# Editing a nanobody against a HicA family toxin

Target, a HicA family toxin from an Anaerococcus toxin-antitoxin system: MTNDTIYGTIIAGGEKYLTKKDKLIKKMKTNPNNISPDEIEKVLEWEGFERRKSNAGSHKVFKRKSDGKVFNLVLARNPVKKYQVEDLLKILDGED

Starting nanobody, numbered sequentially along the chain: EVQLVESGGGLVQAGGSLRLSCVASGIGADLNRAAWYRQPPGNERDWVATINRKNTNYADSVKGRFTVSRDNAKNTLYLQMNSLEPEDTATYYCWDFRHSIWGQGTLVTVSS

Modelled complex:
């Protein structure tokens, strides 16, 4: 019997189905030191965050209108620092 | 592989009502976390309402007038729109958070 993951939908026949978002979140969990700013932004966009207007060039601020949550993305590095990946993952865990 | 198809748009007089539908199809299709957005002519797409397993949330501009609901047996999301105003004129889009996909949209025109 194939070991199923907690990510993705189990379909008929026990086959695992993973969306693009599921795959990227799995990467963030297993390899958090190798996540680009673009990958963070993609997940934020998929989760309904919109970029807020900013006068500073050192970071981007994202807000989700449905619940008012805010995420700050520091642009200094590629890949991003691990704590930023962990912060995003905490927000995503709250969606259970 | 998952597709969303919106329907139910049309021309309606101010004060009238419409019910929009969004049918999800394909392997893995569900609407456990989904939203309605709208794009007024010449403007950016704007959030209208979100539904998840626990809650519904609405933009301030539509609270009390719009209701989002879901029929899981039909994989269908609904938006009941009452007391429509001309500023509600827009193309309405369904969004599936799980699969990060949009539908093609359905046009609602509210005449004064």
């Amino acid at each position: 019997m194939t070991n199923d993951t907690i990510y993705g939908t189990i379909i008929a026949g026990g086959e695992k189905y993973l969306t693009k978002k599921d795959k990227l979140i799995k990467k963030m969990k297993t390899n958090p030191n190798n996540i680009s700013p673009d990958e963070i932004e993609k997940v934020l966009e998929w989760e309904g965050f919109e970029r807020r207007k900013s006068n500073a060039g050192s970071h981007k601020v994202f807000k989700r209108k449905s619940d008012g949550k805010v995420f700050n993305l520091v642009l200094a590095r590629n890949p991003v620092k691990k704590y930023q990946v962990e912060d995003l993952l905490k927000i995503l865990d709250g969606e259970d | 592989e998952v597709q969303l198809v919106e329907s139910g748009g049309g021309l309606v007089q101010a004060g009238g009502s419409l019910r929009l539908s969004c049918v999800a199809s394909g392997i893995g299709a569900d609407l456990n976390r989904a939203a309605w957005y709208r794009q007024p002519p010449g403007n950016e797409r704007d959030w209208v309402a979100t539904i998840n397993r626990k809650n519904t949330n609405y933009a301030d501009s539509v609270k009390g007038r719009f209701t989002v609901s879901r029929d899981n047996a039909k994989n269908t999301l609904y938006l009941q729109m009452n007391s429509l105003e001309p500023e509600d004129t827009a193309t309405y889009y369904c969004w599936d958070f799980r699969h990060s996909i949009w539908g093609q949209g359905t046009l609602v025109t509210v005449s004064s």

All structures and binding effects here were computed rather than measured.

1. For binding to the target, R33F/N57I was predicted to be very harmful. In the binder's CDR1, R33 had formed salt bridges with target E47 and E95, while N57 in CDR2 only grazed target S66. The variant could not be placed reliably. Losing the positive charge was a plausible cause, though this step could not separate the edits. The starting design remained the template.

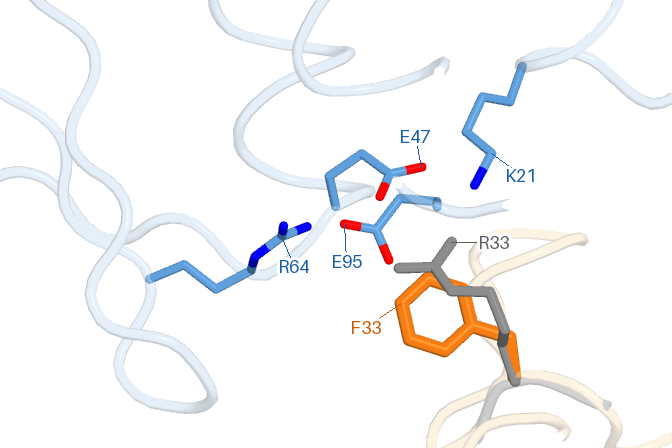
R33F overlaid on the template's pose, with the old side chain gray, the new one orange, and target K21, E47, R64 and E95 blue. Throughout, dashed lines are the polar contacts of just the one model drawn; some don't hold up in repeat predictions, and the text doesn't count them.

2. Next came R98K, which fell far below the template in predicted binding. In CDR3, R98 had rested against target G8 and made a hydrogen bond to T9 and a backbone hydrogen bond to T19. Lysine kept the charge but yielded no dependable pose, suggesting that arginine's reach or broad guanidinium group mattered.

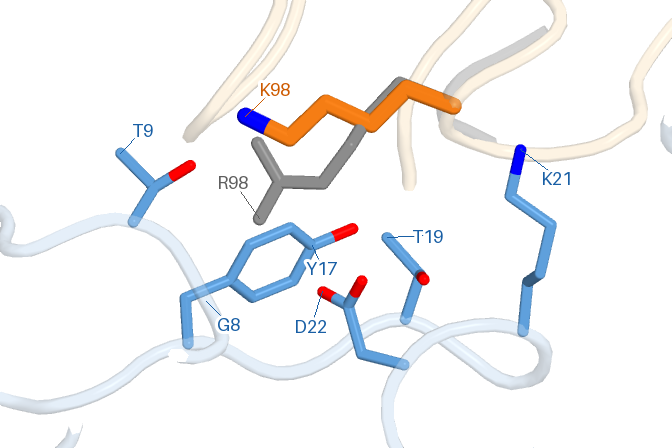
R98K overlaid on the template's pose, near target G8, T9, T19 and D22.

3. Consider G28H/S100A. Relative to the template, predicted affinity was raised. In CDR1, G28 had only brushed target Y17, whereas histidine packed against it. In CDR3, alanine kept serine's contact with target W46, offering that ring a nonpolar neighbor. The pose shifted, and binder H99 gained a hydrogen bond to target Y17. Either edit could have been responsible, and both entered the template.

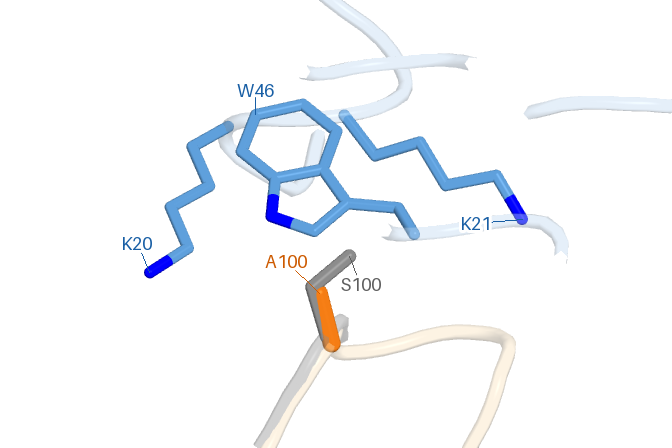
S100A beside target K20, K21 and W46.

4. Following H28S/H99R, the modelled complex showed impaired binding. Serine lost H28's packing against target Y17. In CDR3, arginine still lay against target T19 but lacked H99's hydrogen bond and packing with Y17. Both edits thus let go of the same tyrosine, a likely reason for the decline, and neither was kept.

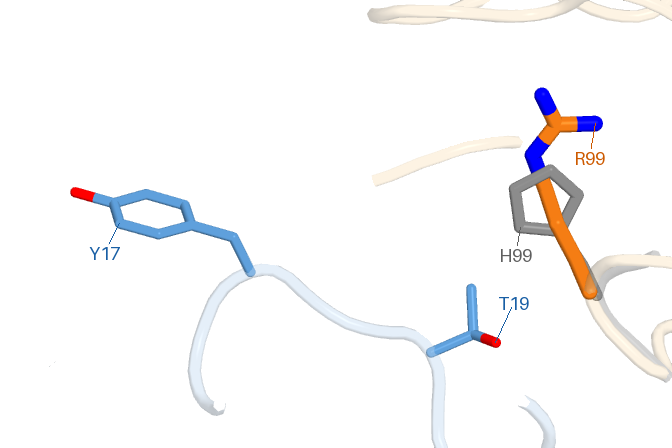
H99R beside target Y17 and T19.

5. With R33H, the binder was expected to bind far less tightly. No convincing pose emerged, and this time the loss traced to position 33 alone. Histidine is shorter than arginine and mostly uncharged at neutral pH, so it probably could not replace the salt bridges to target E47 and E95.

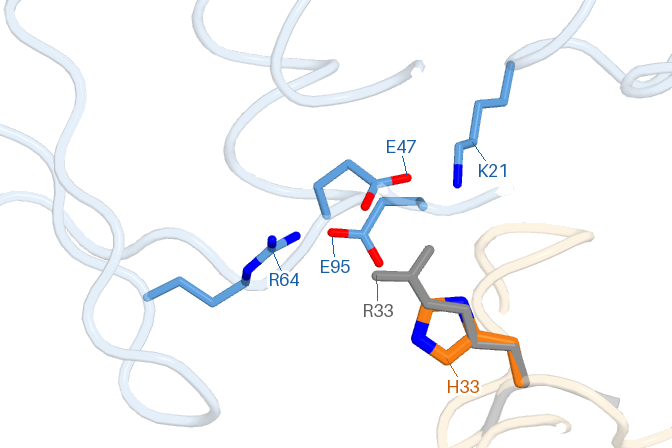
R33H overlaid on the template's pose, among target K21, E47, R64 and E95.

6. H28I/R33F was strongly detrimental to computed binding. It replaced both the ring that lay against target Y17 and the arginine that paired with the target's glutamates, and the new contacts could not be established. Given step 5, losing R33 may have been enough, leaving the effect of isoleucine unknown.

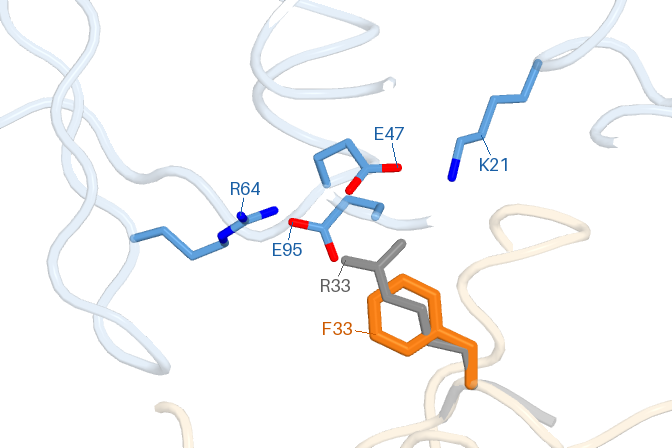
R33F superimposed on the template's pose, with target K21, E47, R64 and E95.

7. Set against the template, R98F underperformed it by a wide predicted margin. By now, binder R98's one steady contact was a backbone hydrogen bond to target T19. Phenylalanine could in principle have kept such a bond, yet the variant found no reliable placement. That contact alone did not explain the loss.

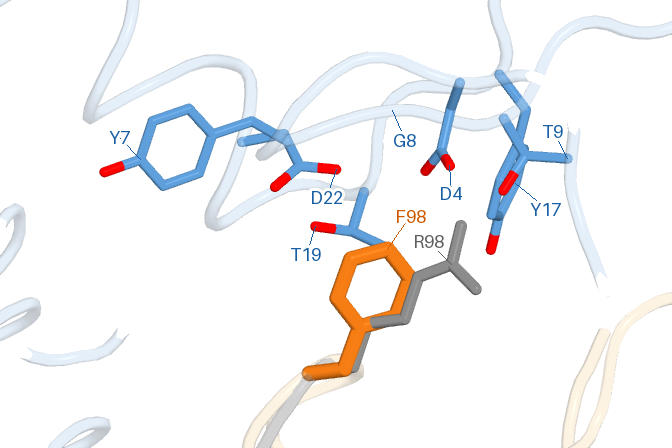
R98F overlaid on the template's pose, near target T9, Y17, T19 and D22.

8. Then take R98Y, for which modelled affinity was sharply lowered. Adding a hydroxyl to the ring did not recover a trustworthy pose beside target T19. With lysine and two aromatics all faring badly, binder position 98 seemed to need arginine's combination of shape, charge and hydrogen bond donors.

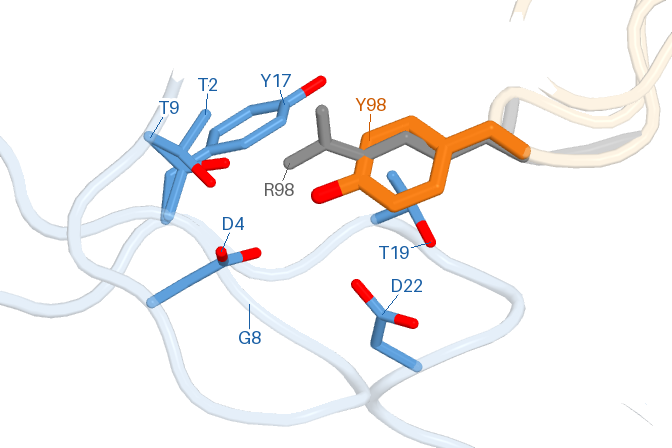
R98Y overlaid on the template's pose, near target T9, Y17, T19 and D22.

9. After I27F/T50F, the complex showed improved binding in the prediction. In CDR1, I27 had made no lasting contact, but phenylalanine reached target Y17. In CDR2, T50 had scarcely met target S66, while F50 packed against it. Binder N57 also gained a hydrogen bond to the S66 backbone. The larger rings may have filled gaps, though their separate contributions were unknown. Both joined the template.

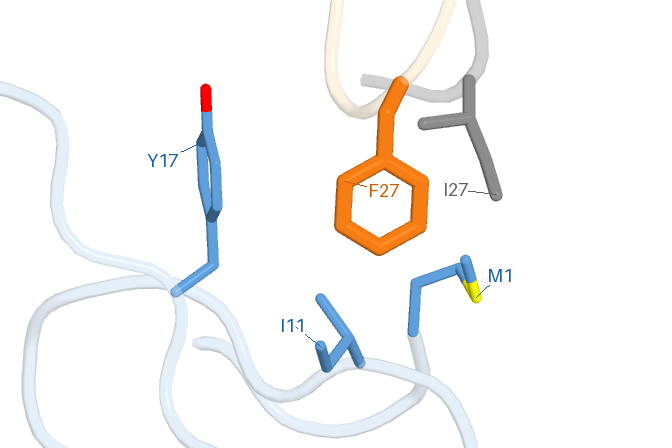
I27F beside target M1, I11 and Y17.

10. With R33W, much weaker binding was expected. Arginine had both packed against target E95 and paired with it and E47, whereas the tryptophan variant had no credible pose. Tryptophan offers ample surface and a hydrogen bond donor, but these apparently could not stand in for a flexible, positive side chain.

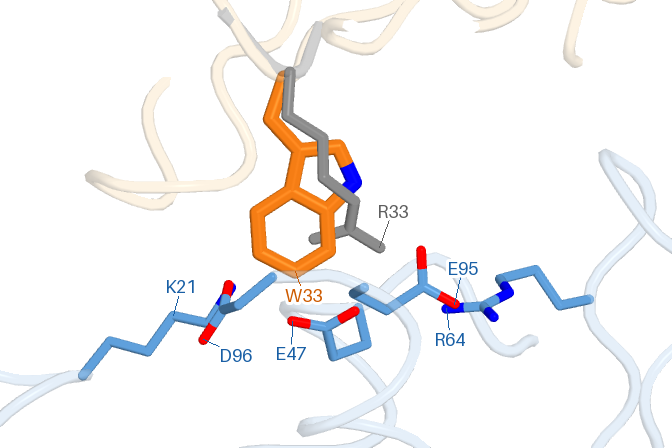
R33W overlaid on the template's pose, among target K21, E47, R64, E95 and D96.

11. For predicted binding, W95Y was beneficial. In the binder's CDR3, tryptophan had leaned against target W46, and tyrosine instead formed a hydrogen bond to that residue's backbone. The pose shifted, and binder H99 stopped packing against target Y17. A ring with a hydroxyl at its tip seemed better suited to this stretch of backbone, and Y95 was carried forward.

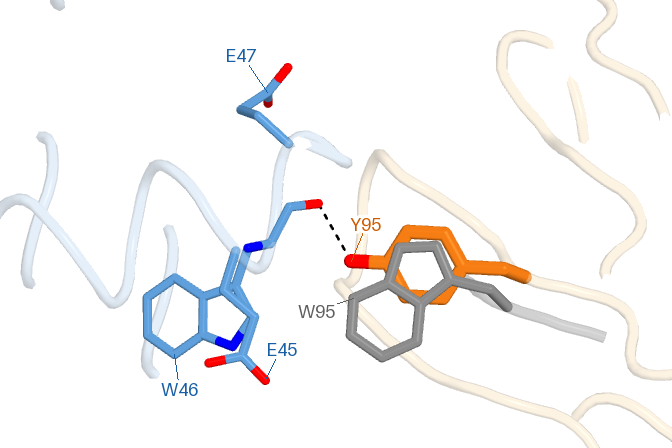
W95Y beside target E45, W46 and E47.

12. The next pair, N57T/I101V, roughly matched the template in computed binding. Threonine preserved asparagine's hydrogen bond to the backbone of target S66, and neither isoleucine nor valine at CDR3 position 101 touched the target consistently. Those contacts were essentially the same, and the template stayed as it was.

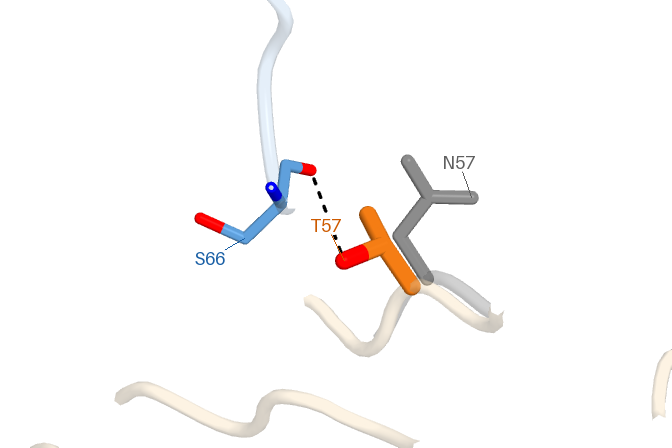
N57T beside target S66.

13. Now consider F50Y/Y95H, which lowered the predicted affinity. Binder Y50 still packed against target S66 and added a hydrogen bond to target E95, while binder H99 gained one to target Y17. But binder H95 lost the bond to the backbone of target W46 and hardly reached that residue. The shorter ring may have cost more than the new bonds returned, although F50Y could also have hurt. Neither edit was kept.

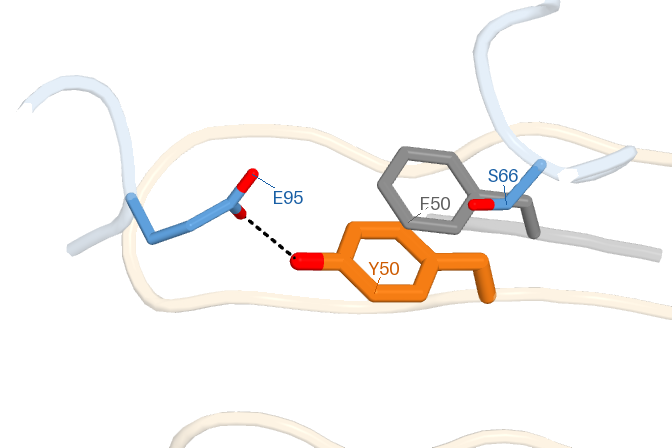
F50Y beside target S66 and E95.

14. Following D30K/F97Y, modelled binding was about unchanged, although the pose moved. CDR1 position 30 had no steady partner with either charge. In CDR3, tyrosine retained phenylalanine's backbone hydrogen bond to target K21 and its packing against target E47, so the extra hydroxyl appeared to add little. The template was retained.

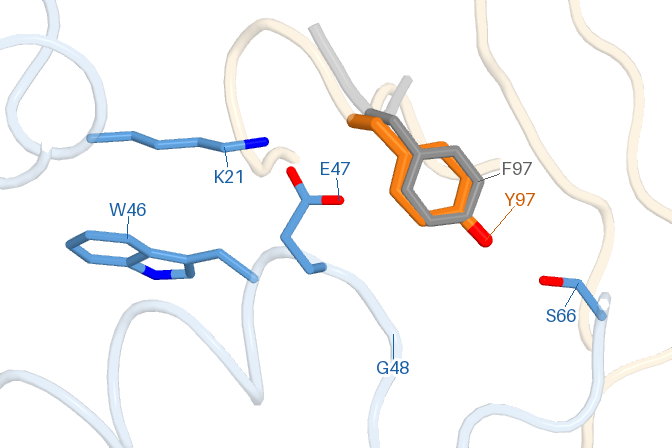
F97Y near target K21, W46 and E47.

15. With N57T alone, the binder was expected to bind about as tightly as before. The hydrogen bond to the backbone of target S66 survived again, suggesting that either small polar side chain could serve. The template kept N57.

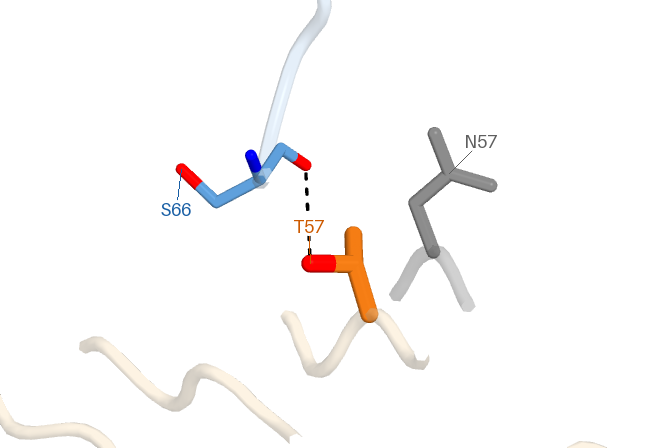
N57T with target S66.

16. Y95L/H99P was predicted to be severely harmful to binding. Binder Y95 had bonded to the backbone of target W46, while H99 by now only skimmed target T19. The variant could not be positioned with confidence. Leucine lacks tyrosine's hydroxyl, and proline restricts the backbone and might have distorted CDR3, so either or both could have been responsible.

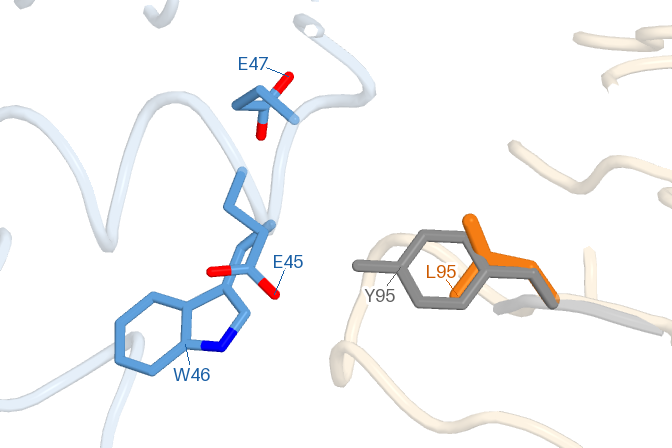
Y95L overlaid on the template's pose, beside target E45, W46 and E47.

17. As for R33Y/A100I, its predicted binding fell far short of the template's. In a shifted pose, Y33 hydrogen-bonded to target E47, R64 and E95 and packed against both glutamates, while I100 touched target K21 as well as W46. The salt bridges were gone, however. Neutral hydrogen bonds were probably a poor substitute, in line with the other edits at position 33, though the bulkier isoleucine may have contributed. Both edits were dropped.

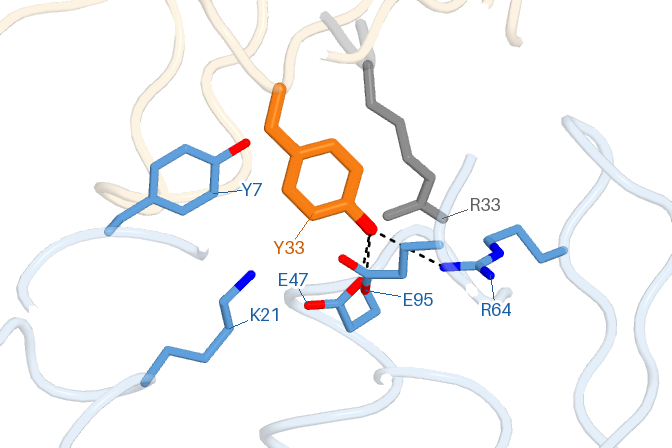
R33Y among target Y7, K21, E47, R64 and E95.

The best design carried I27F/G28H/T50F/W95Y/S100A, from steps 3, 9 and 11. It was predicted to bind far better than the starting nanobody, with a confidently modelled interface.

Its sequence: EVQLVESGGGLVQAGGSLRLSCVASGFHADLNRAAWYRQPPGNERDWVAFINRKNTNYADSVKGRFTVSRDNAKNTLYLQMNSLEPEDTATYYCYDFRHAIWGQGTLVTVSS

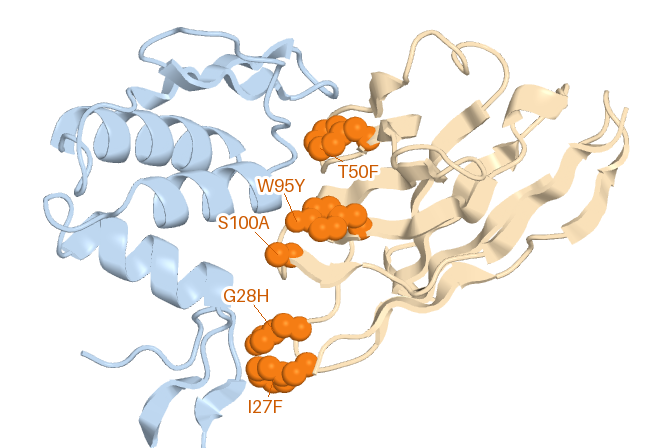
The whole final complex, with the target pale blue, the binder pale orange, and side chains that differ from the start as orange spheres.

So what did this target want from a binder? Above all, the predictions favored arginine at binder positions 33 and 98. R33 bridged target E47 and E95 despite the nearby positive charges of target K21 and R64, and R98 ended in a salt bridge with target D22. Elsewhere in CDR3, they favored tyrosine at 95 to reach the backbone of target W46, and accepted phenylalanine or tyrosine at 97 against target E47. Alanine at 100 sat against target W46, though its benefit was never isolated.

Along the target's K65 and S66 loop, the favored design placed a phenylalanine at binder position 50 and a small hydrogen-bonding residue at 57. Binder framework residues D46 and W47, never edited, supplied a salt bridge to K65 and packing against that loop, respectively. Rings at binder positions 27 and 28 each arrived in a beneficial pair, but their packing against target Y17 was not among the final steady contacts. Positions 30 and 101 tolerated the edits tried.

The predictions argued against replacing either arginine with an aromatic residue, and even against lysine at 98. They also disfavored the pairs that shortened binder Y95 or replaced H99. Added hydrogen bonds did not rescue predicted binding in variants that gave up R33's salt bridges or Y95's bond to the target backbone.